# Nanobody variants against 7,8-dihydroneopterin aldolase

The target is 7,8-dihydroneopterin aldolase from a Gemmatimonadota bacterium.

Target sequence: MQCEGPDVDRIILPEMPLRARVGVSAEERASEQEIFVDVELGLDLRPAGTSDDFGLTVDYEAVCEAVAAVARSRPFALIEAIAEECARVVLTAFAVEEVRVRVRKPGALRSRGVPYAAVEVLRRRG

Starting nanobody, numbered sequentially along the chain: QVQLQESGGGLVQAGGSLRLSCAASEHNDSIALLGWFRQAPGKEREFVAAILLVVDFTYYADSVKGRFTISRDNAKRTQYLQMSSLKPEDTAVYYCAAAENANHIKSSRVYKYWGQGTQVTVSS

Predicted starting complex, target first:
Amino acid sequence: MQCEGPDVDRIILPEMPLRARVGVSAEERASEQEIFVDVELGLDLRPAGTSDDFGLTVDYEAVCEAVAAVARSRPFALIEAIAEECARVVLTAFAVEEVRVRVRKPGALRSRGVPYAAVEVLRRRG
Amino acid sequence: QVQLQESGGGLVQAGGSLRLSCAASEHNDSIALLGWFRQAPGKEREFVAAILLVVDFTYYADSVKGRFTISRDNAKRTQYLQMSSLKPEDTAVYYCAAAENANHIKSSRVYKYWGQGTQVTVSS
């Protein structure tokens, strides 16, 4: 018998287009490339939803700006590192129970006929 | 408990500049967000600026964007608000604040720690 984790309500911030210097080669890291970042914030949304009180939820724009700041912060070799740092920053700065981050790099596997590479991480407040 | 103390307020001519400082009594690893608010007579306290510590990202109210700059010095446990191109409308008591999360950066409710305030008066 498998135990499933508890379902957690989510705020979904899909497909943020960001500029990042990313790639395993120095040439790739020399200039910005477009990536797409999805963020899902896990927290109980009932307090905000039942009261219509903006102060009981999370400012979506603030999260997007923090994630964009990660993408511009330094060059990265791996999109895994971008995803991990975004997750760390969100959990450090925002009172949420968990964060799911997906990073998509278009064109990364074009020579193989694969339209993009993507990674997805799930991190929980410990 | 973290205690915050502002300094640097005063009287300044329109178009002038002023730098506010805010010192924290002790280091607190739980602080995620530093901010400044202001309150003019007869008005509600309003957001001015904030800095998200984990990425050093800054937020500004539209009314001060391009004129004010928030910054910090971790070694001195001090945050700053550099104000330039000051207008009479900027006259207010300015409060520094700190929050343990950034869930609602522009809402005073997210900020747990507050200074006593410093008066800024901009004369025409």
């Amino acid at each position: 018998m498998q135990c499933e984790g508890p379902d957690v309500d989510r705020i979904i911030l899909p497909e943020m287009p960001l500029r990042a210097r990313v790639g395993v080669s120095a040439e790739e890291r020399a200039s910005e490339q477009e990536i797409f970042v999805d963020v899902e914030l896990g927290l109980d949304l009932r307090p905000a939803g039942t009261s219509d009180d903006f102060g009981l939820t999370v400012d979506y724009e603030a999260v997007c700006e923090a994630v964009a700041a990660v993408a511009r912060s330094r060059p990265f070799a791996l999109i895994e590192a971008i995803a991990e740092e975004c997750a760390r920053v969100v959990l450090t700065a925002f009172a949420v129970e968990e964060v799911r981050v997906r990073v998509r790099k278009p064109g990364a596997l074009r020579s193989r006929g694969v339209p993009y590479a993507a990674v997805e991480v799930l991190r929980r407040r410990g | 408990q973290v205690q915050l103390q502002e300094s640097g307020g005063g009287l300044v001519q329109a178009g002038g500049s002023l730098r506010l400082s805010c010192a924290a009594s002790e280091h607190n690893d739980s602080i995620a967000l530093l901010g400044w608010f202001r309150q003019a007579p007869g008005k509600e306290r309003e957001f001015v600026a904030a800095i998200l510590l984990v990425v050093d990202f800054t937020y500004y109210a539209d009314s001060v964007k391009g004129r004010f700059t928030i910054s910090r010095d971790n070694a001195k446990r001090t945050q700053y608000l550099q104000m330039s191109s000051l207008k009479p409308e900027d006259t207010a008591v300015y409060y520094c604040a700190a929050a343990e999360n950034a869930n609602h950066i522009k809402s005073s409710r997210v900020y747990k720690y507050w200074g006593q305030g410093t008066q800024v008066t901009v004369s025409s």

All structures and binding outcomes here are computed predictions, not measurements.

## CDR3 and the target's loops

In the binder's CDR3, N101 rests against target F94 and A95. N103 touches target V58 and A95, hydrogen bonds to the A95 backbone, and pairs its own backbone with that of target D59. What does N101→Y + N103→S do?

Prediction: The variant is less likely to bind, by the model. Y101 keeps its contacts and adds target R125, but S103 retains only the backbone bond. Serine may be too short to replace asparagine, though neither change is tested alone.

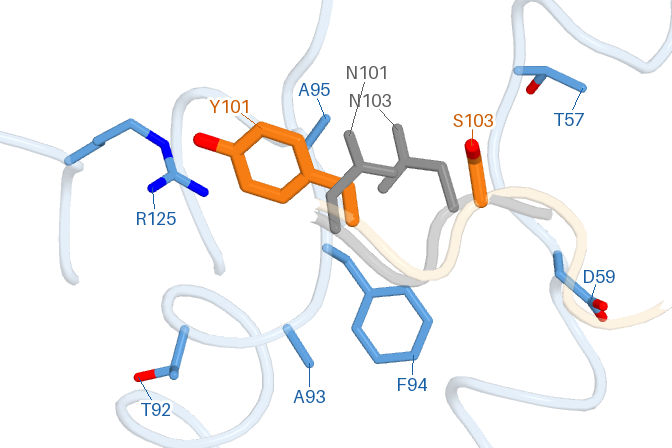
N101→Y + N103→S near target D59, F94, A95 and R125, with old side chains gray, new ones orange and target residues blue. Throughout, dashed lines are the polar contacts of just the one model drawn; some don't hold up in repeat predictions, and the text doesn't count them.

Y59 in CDR2 lies against target A62 and E65 and hydrogen bonds to the A62 backbone, while N103 bridges target V58 and A95. How does Y59→F + N103→F fare?

Prediction: Modelled binding becomes far less likely. No reliable pose emerges, so there are no new contacts to read. Both changes remove hydrogen-bonding groups, and either could be responsible.

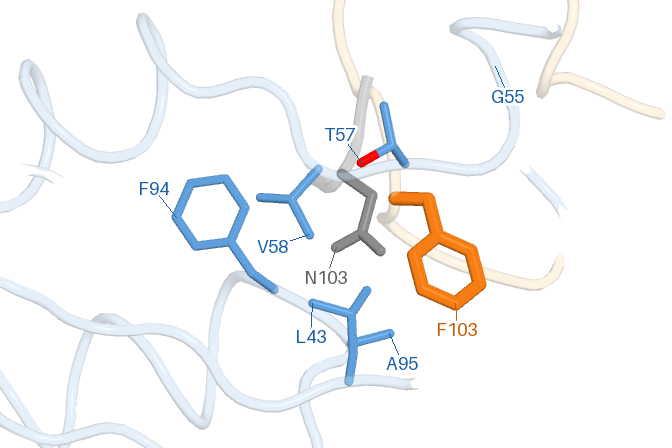
N103→F near target V58, F94 and A95.

## CDR2, CDR3 and the helical surface

The binder's F57, in CDR2, sits against E65 and A69 on a target helix. What follows from F57→L?

Prediction: The model finds this variant far more likely to bind, and it becomes the incumbent, the design to beat. L57 touches the same residues. Binder Y59 trades packing against E65 for a hydrogen bond to it, and I105 eases away from target A62. A smaller side chain probably lets CDR2 settle better against the helix.

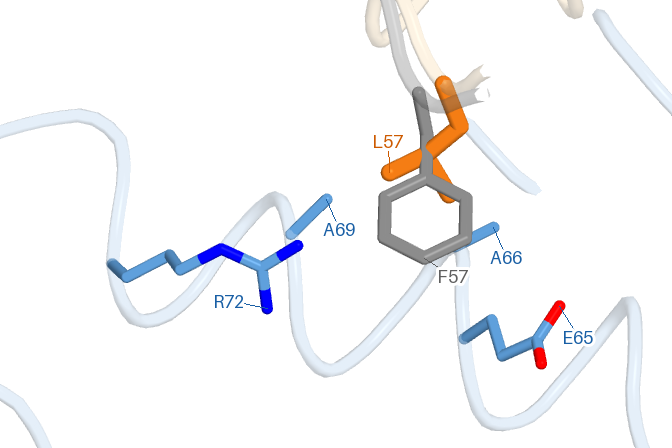
F57→L beside target E65, A66, A69 and R72.

L57 contacts target E65 and A69. In CDR3, H104 now lies against target F54, G55 and T57 and hydrogen bonds to the backbones of F54 and T57. What about L57→F + H104→S?

Prediction: Binding is less likely than for the incumbent, by the model. F57 reaches only E65, and S104 just grazes F54. Restoring the phenylalanine could account for the decline, so the serine's effect is unclear.

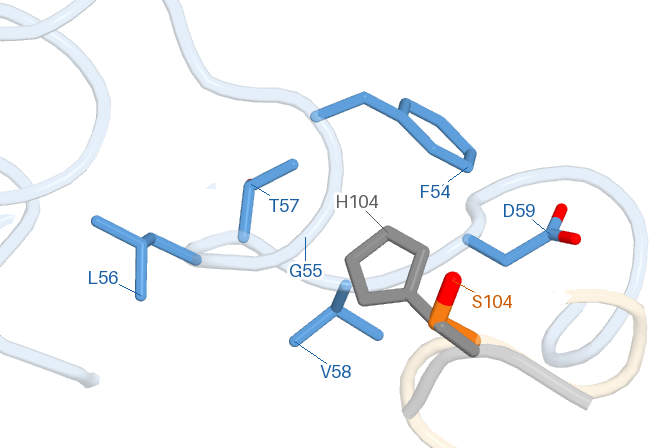
H104→S near target F54, G55, T57 and D59.

The binder's N101 meets F94 and A95 in a target loop. How does N101→I compare?

Prediction: This variant is less likely to bind in the model. I101 keeps only A95, and target A93 gains a contact with binder A102 while losing one with L52. A branched side chain may fit this edge poorly, even beside nonpolar neighbours.

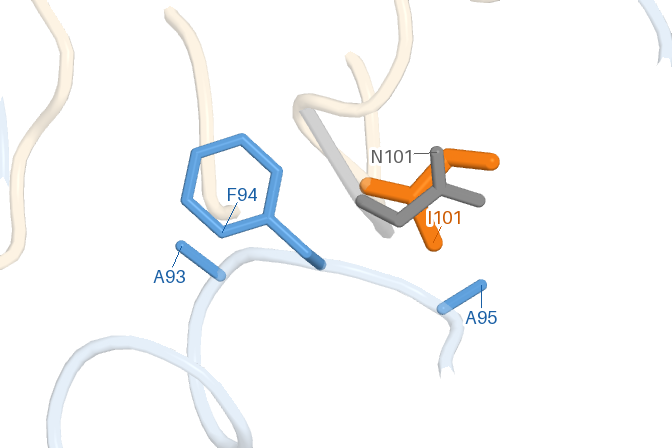
N101→I beside target A93, F94 and A95.

The binder's L57 touches the acidic target E65 as well as A69. What is the effect of L57→R?

Prediction: The computed likelihood of binding falls. R57 forms a salt bridge with E65, but loses A69 and comes close to the positively charged target R72. Repulsion and extra length may outweigh the new attraction.

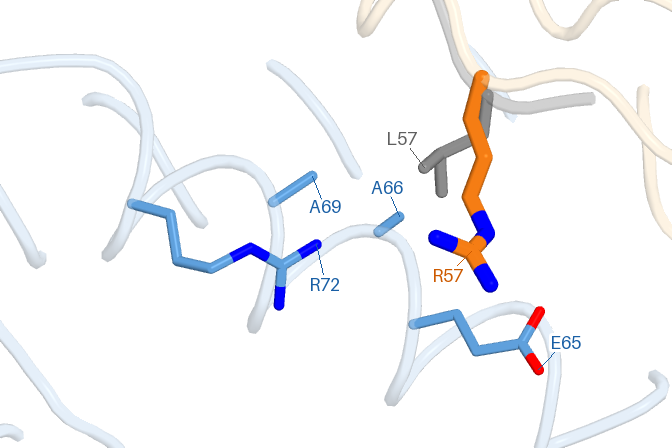
L57→R among target E65, A66, A69 and R72.

A32 in CDR1 only brushes target T92 and A93, and I105 in CDR3 is similarly loose against target A62. Where does A32→V + I105→P lead?

Prediction: The pair is more likely to bind, by the model, and is carried forward. V32 packs against T92 and P105 against A62, although the L57 contact with target A69, the Y59 bond to target E65 and the N101 contact with target F94 disappear. Valine may fill a gap and proline may stiffen CDR3, but their shares cannot be separated.

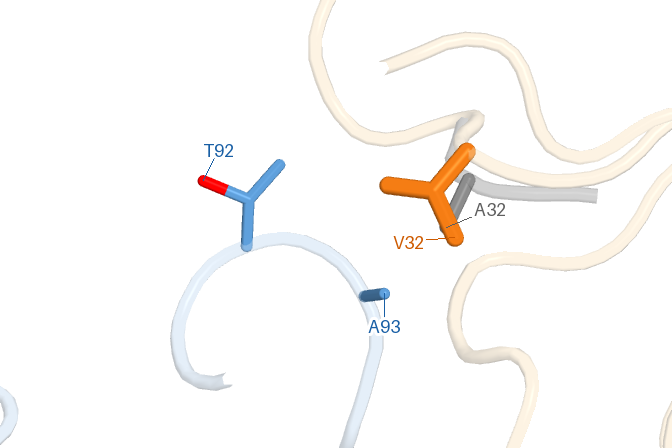
A32→V beside target T92 and A93.

The binder's V32 touches target T92, and its V54, in CDR2, touches V89 and T92 on the same helix. What happens with V32→L + V54→M?

Prediction: The model makes binding much less likely. L32 keeps T92, and M54 extends its reach to target R88 and A93. In CDR3, however, N101 loses target A95 and H104 loses target G55. The added bulk may shift the binder, at a cost elsewhere in the interface.

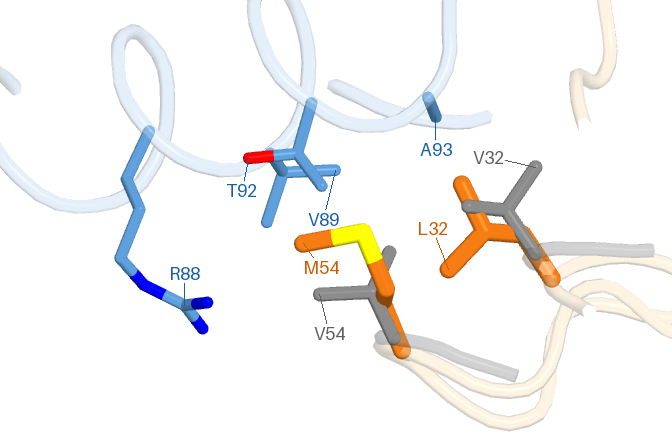
V32→L + V54→M against target R88, V89, T92 and A93.

## The CDR3 tip and its CDR2 neighbours

The binder's A102 rests on target A93, and their backbones share a hydrogen bond. H104 contacts target F54, G55, V58 and D59 and bonds to the backbones of F54 and T57. How does A102→G + H104→F perform?

Prediction: By the model, it is less likely to bind. G102 keeps only the backbone bond. F104 lies against target F54, T57, V58 and D59 without histidine's hydrogen bonds, while N103 gains one to the T57 backbone. Glycine's missing methyl and extra flexibility could matter, as could the ring swap.

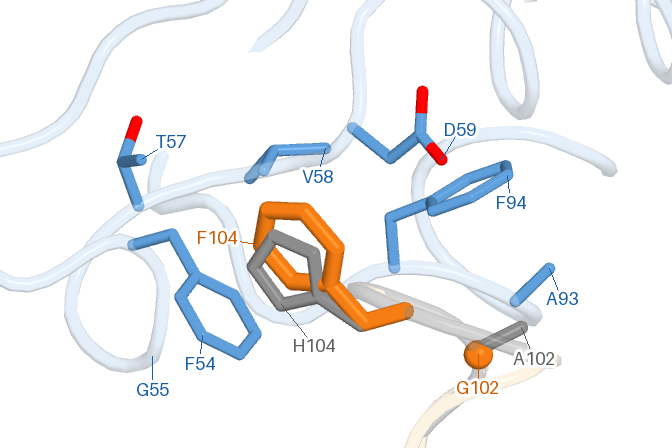
A102→G + H104→F near target F54, T57, V58, D59 and A93.

The binder's L57 now touches only target E65, and N103 still spans target V58, D59 and A95. What comes of L57→M + N103→G?

Prediction: The modelled chance of binding drops sharply. M57 reaches both E65 and A69, and V32 adds target A93, but G103 keeps only its backbone bond to D59. Losing asparagine's packing and its bond to A95 is a plausible cause, though methionine may contribute.

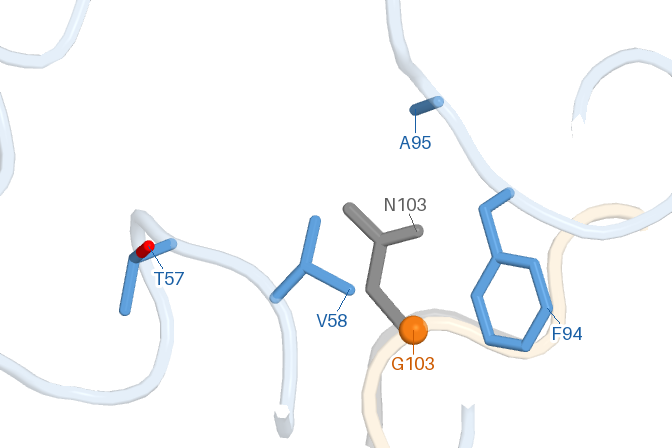
N103→G near target T57, V58, F94 and A95.

With L57 against target E65, and H104 packed and hydrogen bonded along the target stretch from F54 to D59, what does L57→A + H104→T do?

Prediction: This variant is more likely to bind, by the model, and takes over as incumbent. T104 touches only target F54, while A57 meets E65 and A66. Binder V32 gains target A93, V55 gains target V70, and the D56 backbone bonds to target R72. CDR2 appears to sit closer to the helix, although the pair does not show which change matters.

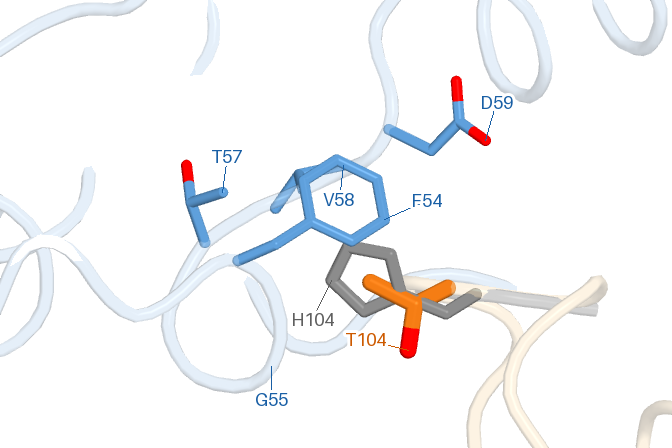
H104→T near target F54, G55, T57 and D59.

The binder's D56 bonds through its backbone to target R72. A102 touches target A93 and F94 and keeps its backbone bond to A93. What is the result of D56→G + A102→V?

Prediction: Binding looks far less likely in the model. G56 has no consistent target contact, V102 retains only the backbone bond, and V32 loses target T92 and A93. Glycine may loosen CDR2, or valine may be too wide for a spot where the backbones meet.

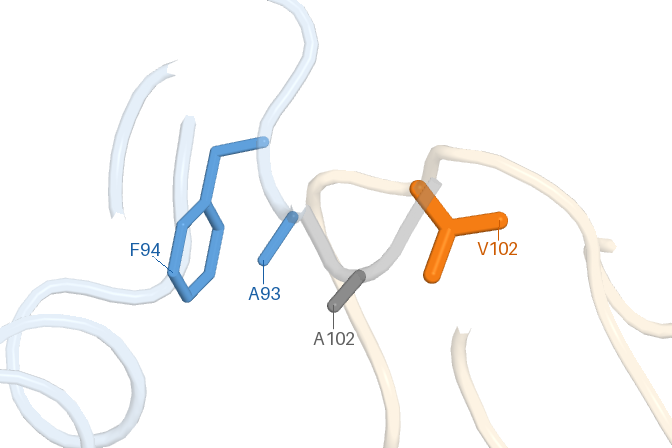
A102→V beside target A93 and F94.

N103 in the binder packs against target V58 and A95 and bonds to the backbones of D59 and A95. How does N103→R fare on its own?

Prediction: The model rates it less likely to bind. R103 keeps V58 and both bonds, and swaps packing on A95 for packing and a hydrogen bond at target F94. Meanwhile D56 loses target R72 and N101 loses A95. The longer side chain may gain its local contacts by disturbing the wider fit.

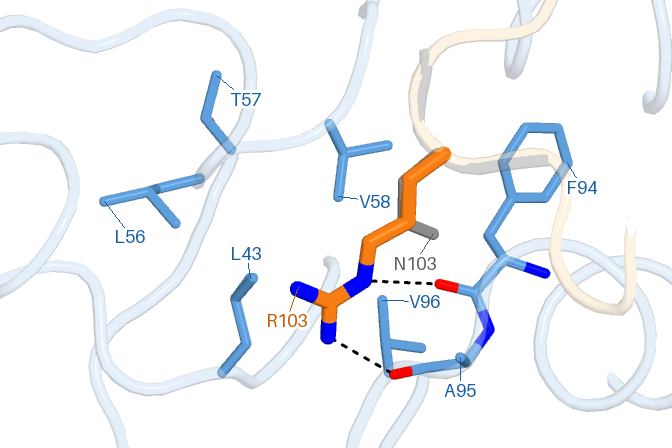
N103→R among target T57, V58, F94, A95 and V96.

Besides N103's contacts with target V58, D59 and A95, CDR3 offers a salt bridge from R109 to target D53. What about N103→L + R109→Y?

Prediction: The variant is much less likely to bind, by the model. L103 touches target V58 and F94 and keeps the D59 bond, but not the one to A95. Y109 rests on target G55, with no salt bridge. The D56 bond to R72 and the N101 contact with A95 also go. Leucine is close to asparagine in size, so lost polar interactions are a likely cause, at either position or both.

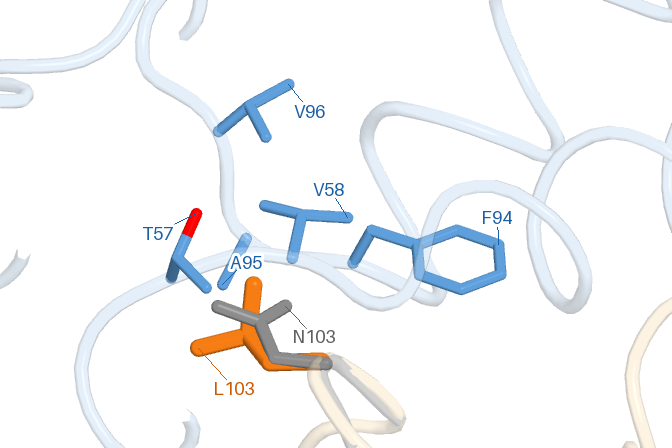
N103→L among target T57, V58, F94, A95 and V96.

## Binder contacts around target E65 and A93

The binder's A57 touches target E65 and A66, and its A102 sits against target A93 and F94. What follows from A57→V + A102→Y?

Prediction: Computed binding becomes far less likely. V57 keeps only E65, and D56 loses its bond to target R72. Y102 preserves alanine's contacts and adds target A62, so its local contacts do not explain the decline. Extra bulk at either site may hold the surfaces apart.

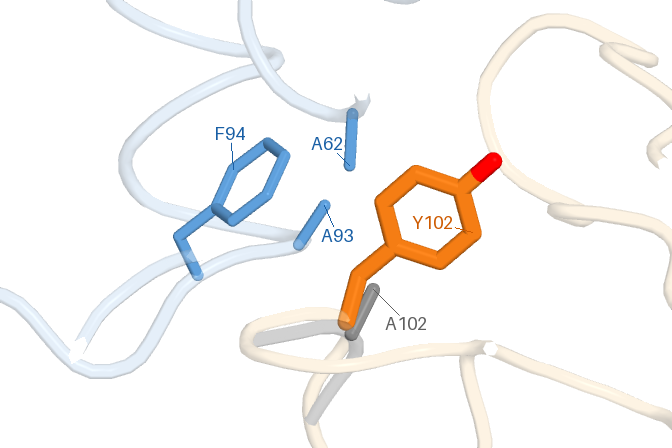
A102→Y near target A62, A93 and F94.

A57 lies against target E65 and A66. What does A57→L do with the binder's T104 left in place?

Prediction: Leucine leaves the design less likely to bind, by the model. It touches the same two residues, but V32 loses target A93, V55 loses target V70 and D56 loses target R72. These are the very contacts gained elsewhere with L57→A + H104→T, which suggests that alanine allows the closer approach. Threonine's own contribution remains unknown.

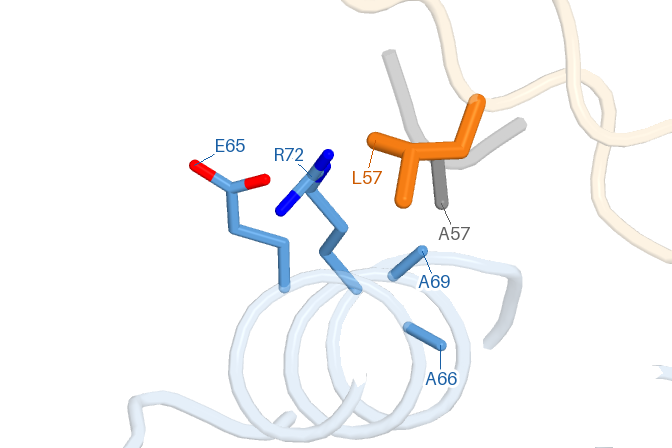
A57→L beside target E65, A66, A69 and R72.

At that same site on target E65 and A66, how does A57→W compare?

Prediction: In the model, this variant is less likely to bind than the incumbent. W57 hydrogen bonds to E65 and packs against E65 and A69, but V55 again loses target V70 and D56 loses target R72. The large ring probably props CDR2 away from the helix.

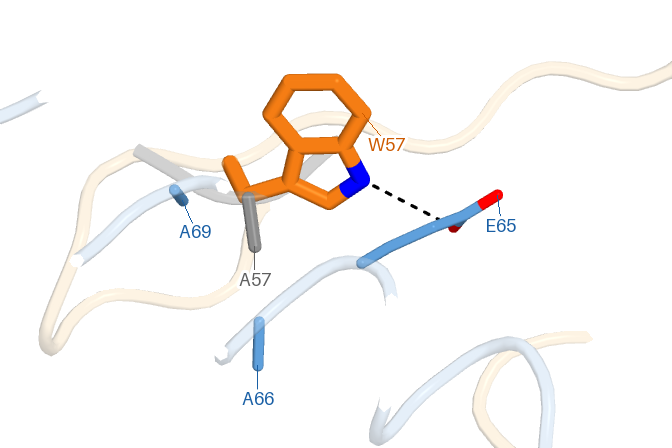
A57→W beside target E65, A66 and A69.

## What the target wants from a binder

The best design overall carries A32→V + F57→A + H104→T + I105→P. By the model, it is far more likely to bind than the starting nanobody, and its interface is predicted with confidence.

Final sequence: QVQLQESGGGLVQAGGSLRLSCAASEHNDSIVLLGWFRQAPGKEREFVAAILLVVDATYYADSVKGRFTISRDNAKRTQYLQMSSLKPEDTAVYYCAAAENANTPKSSRVYKYWGQGTQVTVSS

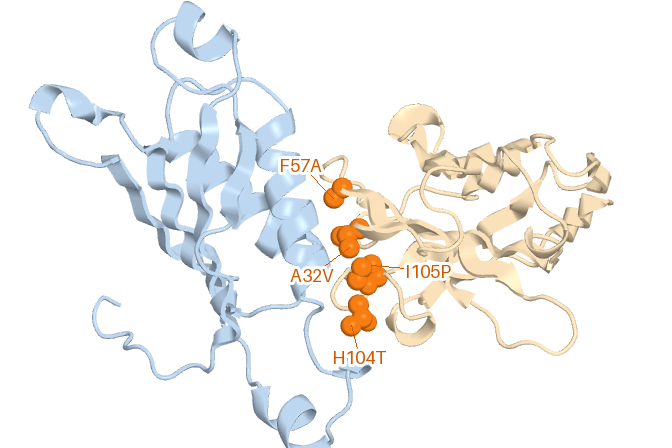
The final complex, with the target pale blue, the binder pale orange and side chains that differ from the start as orange spheres.

On the target's helices, the predictions favor compact nonpolar side chains. Binder V32, L52, V54 and V55 together cover target A69, V70, V89, T92 and A93. The clearest preference is at binder position 57, where alanine outperforms leucine and tryptophan, and leucine outperforms phenylalanine and arginine. A small residue there seems to let the D56 backbone reach target R72. Binder Y59 and P105 meet target A62, with Y59 adding a hydrogen bond.

Along the target's loops, the predictions favor keeping N101 against A95, A102 backbone to backbone with A93, and N103 packed on V58 and bonded to D59 and A95. Every variant replacing one of these three fares worse, although only N101→I and N103→R are tested alone. T104 on target F54 and the R109 salt bridge to target D53 complete the interface, without separate evidence for either.

The predictions argue against bulk or positive charge at binder position 57, against enlarging V32 and V54 together, and against trading CDR3's polar interactions for hydrophobic packing. An added contact is a poor guide when it costs the fit of the neighbouring loops.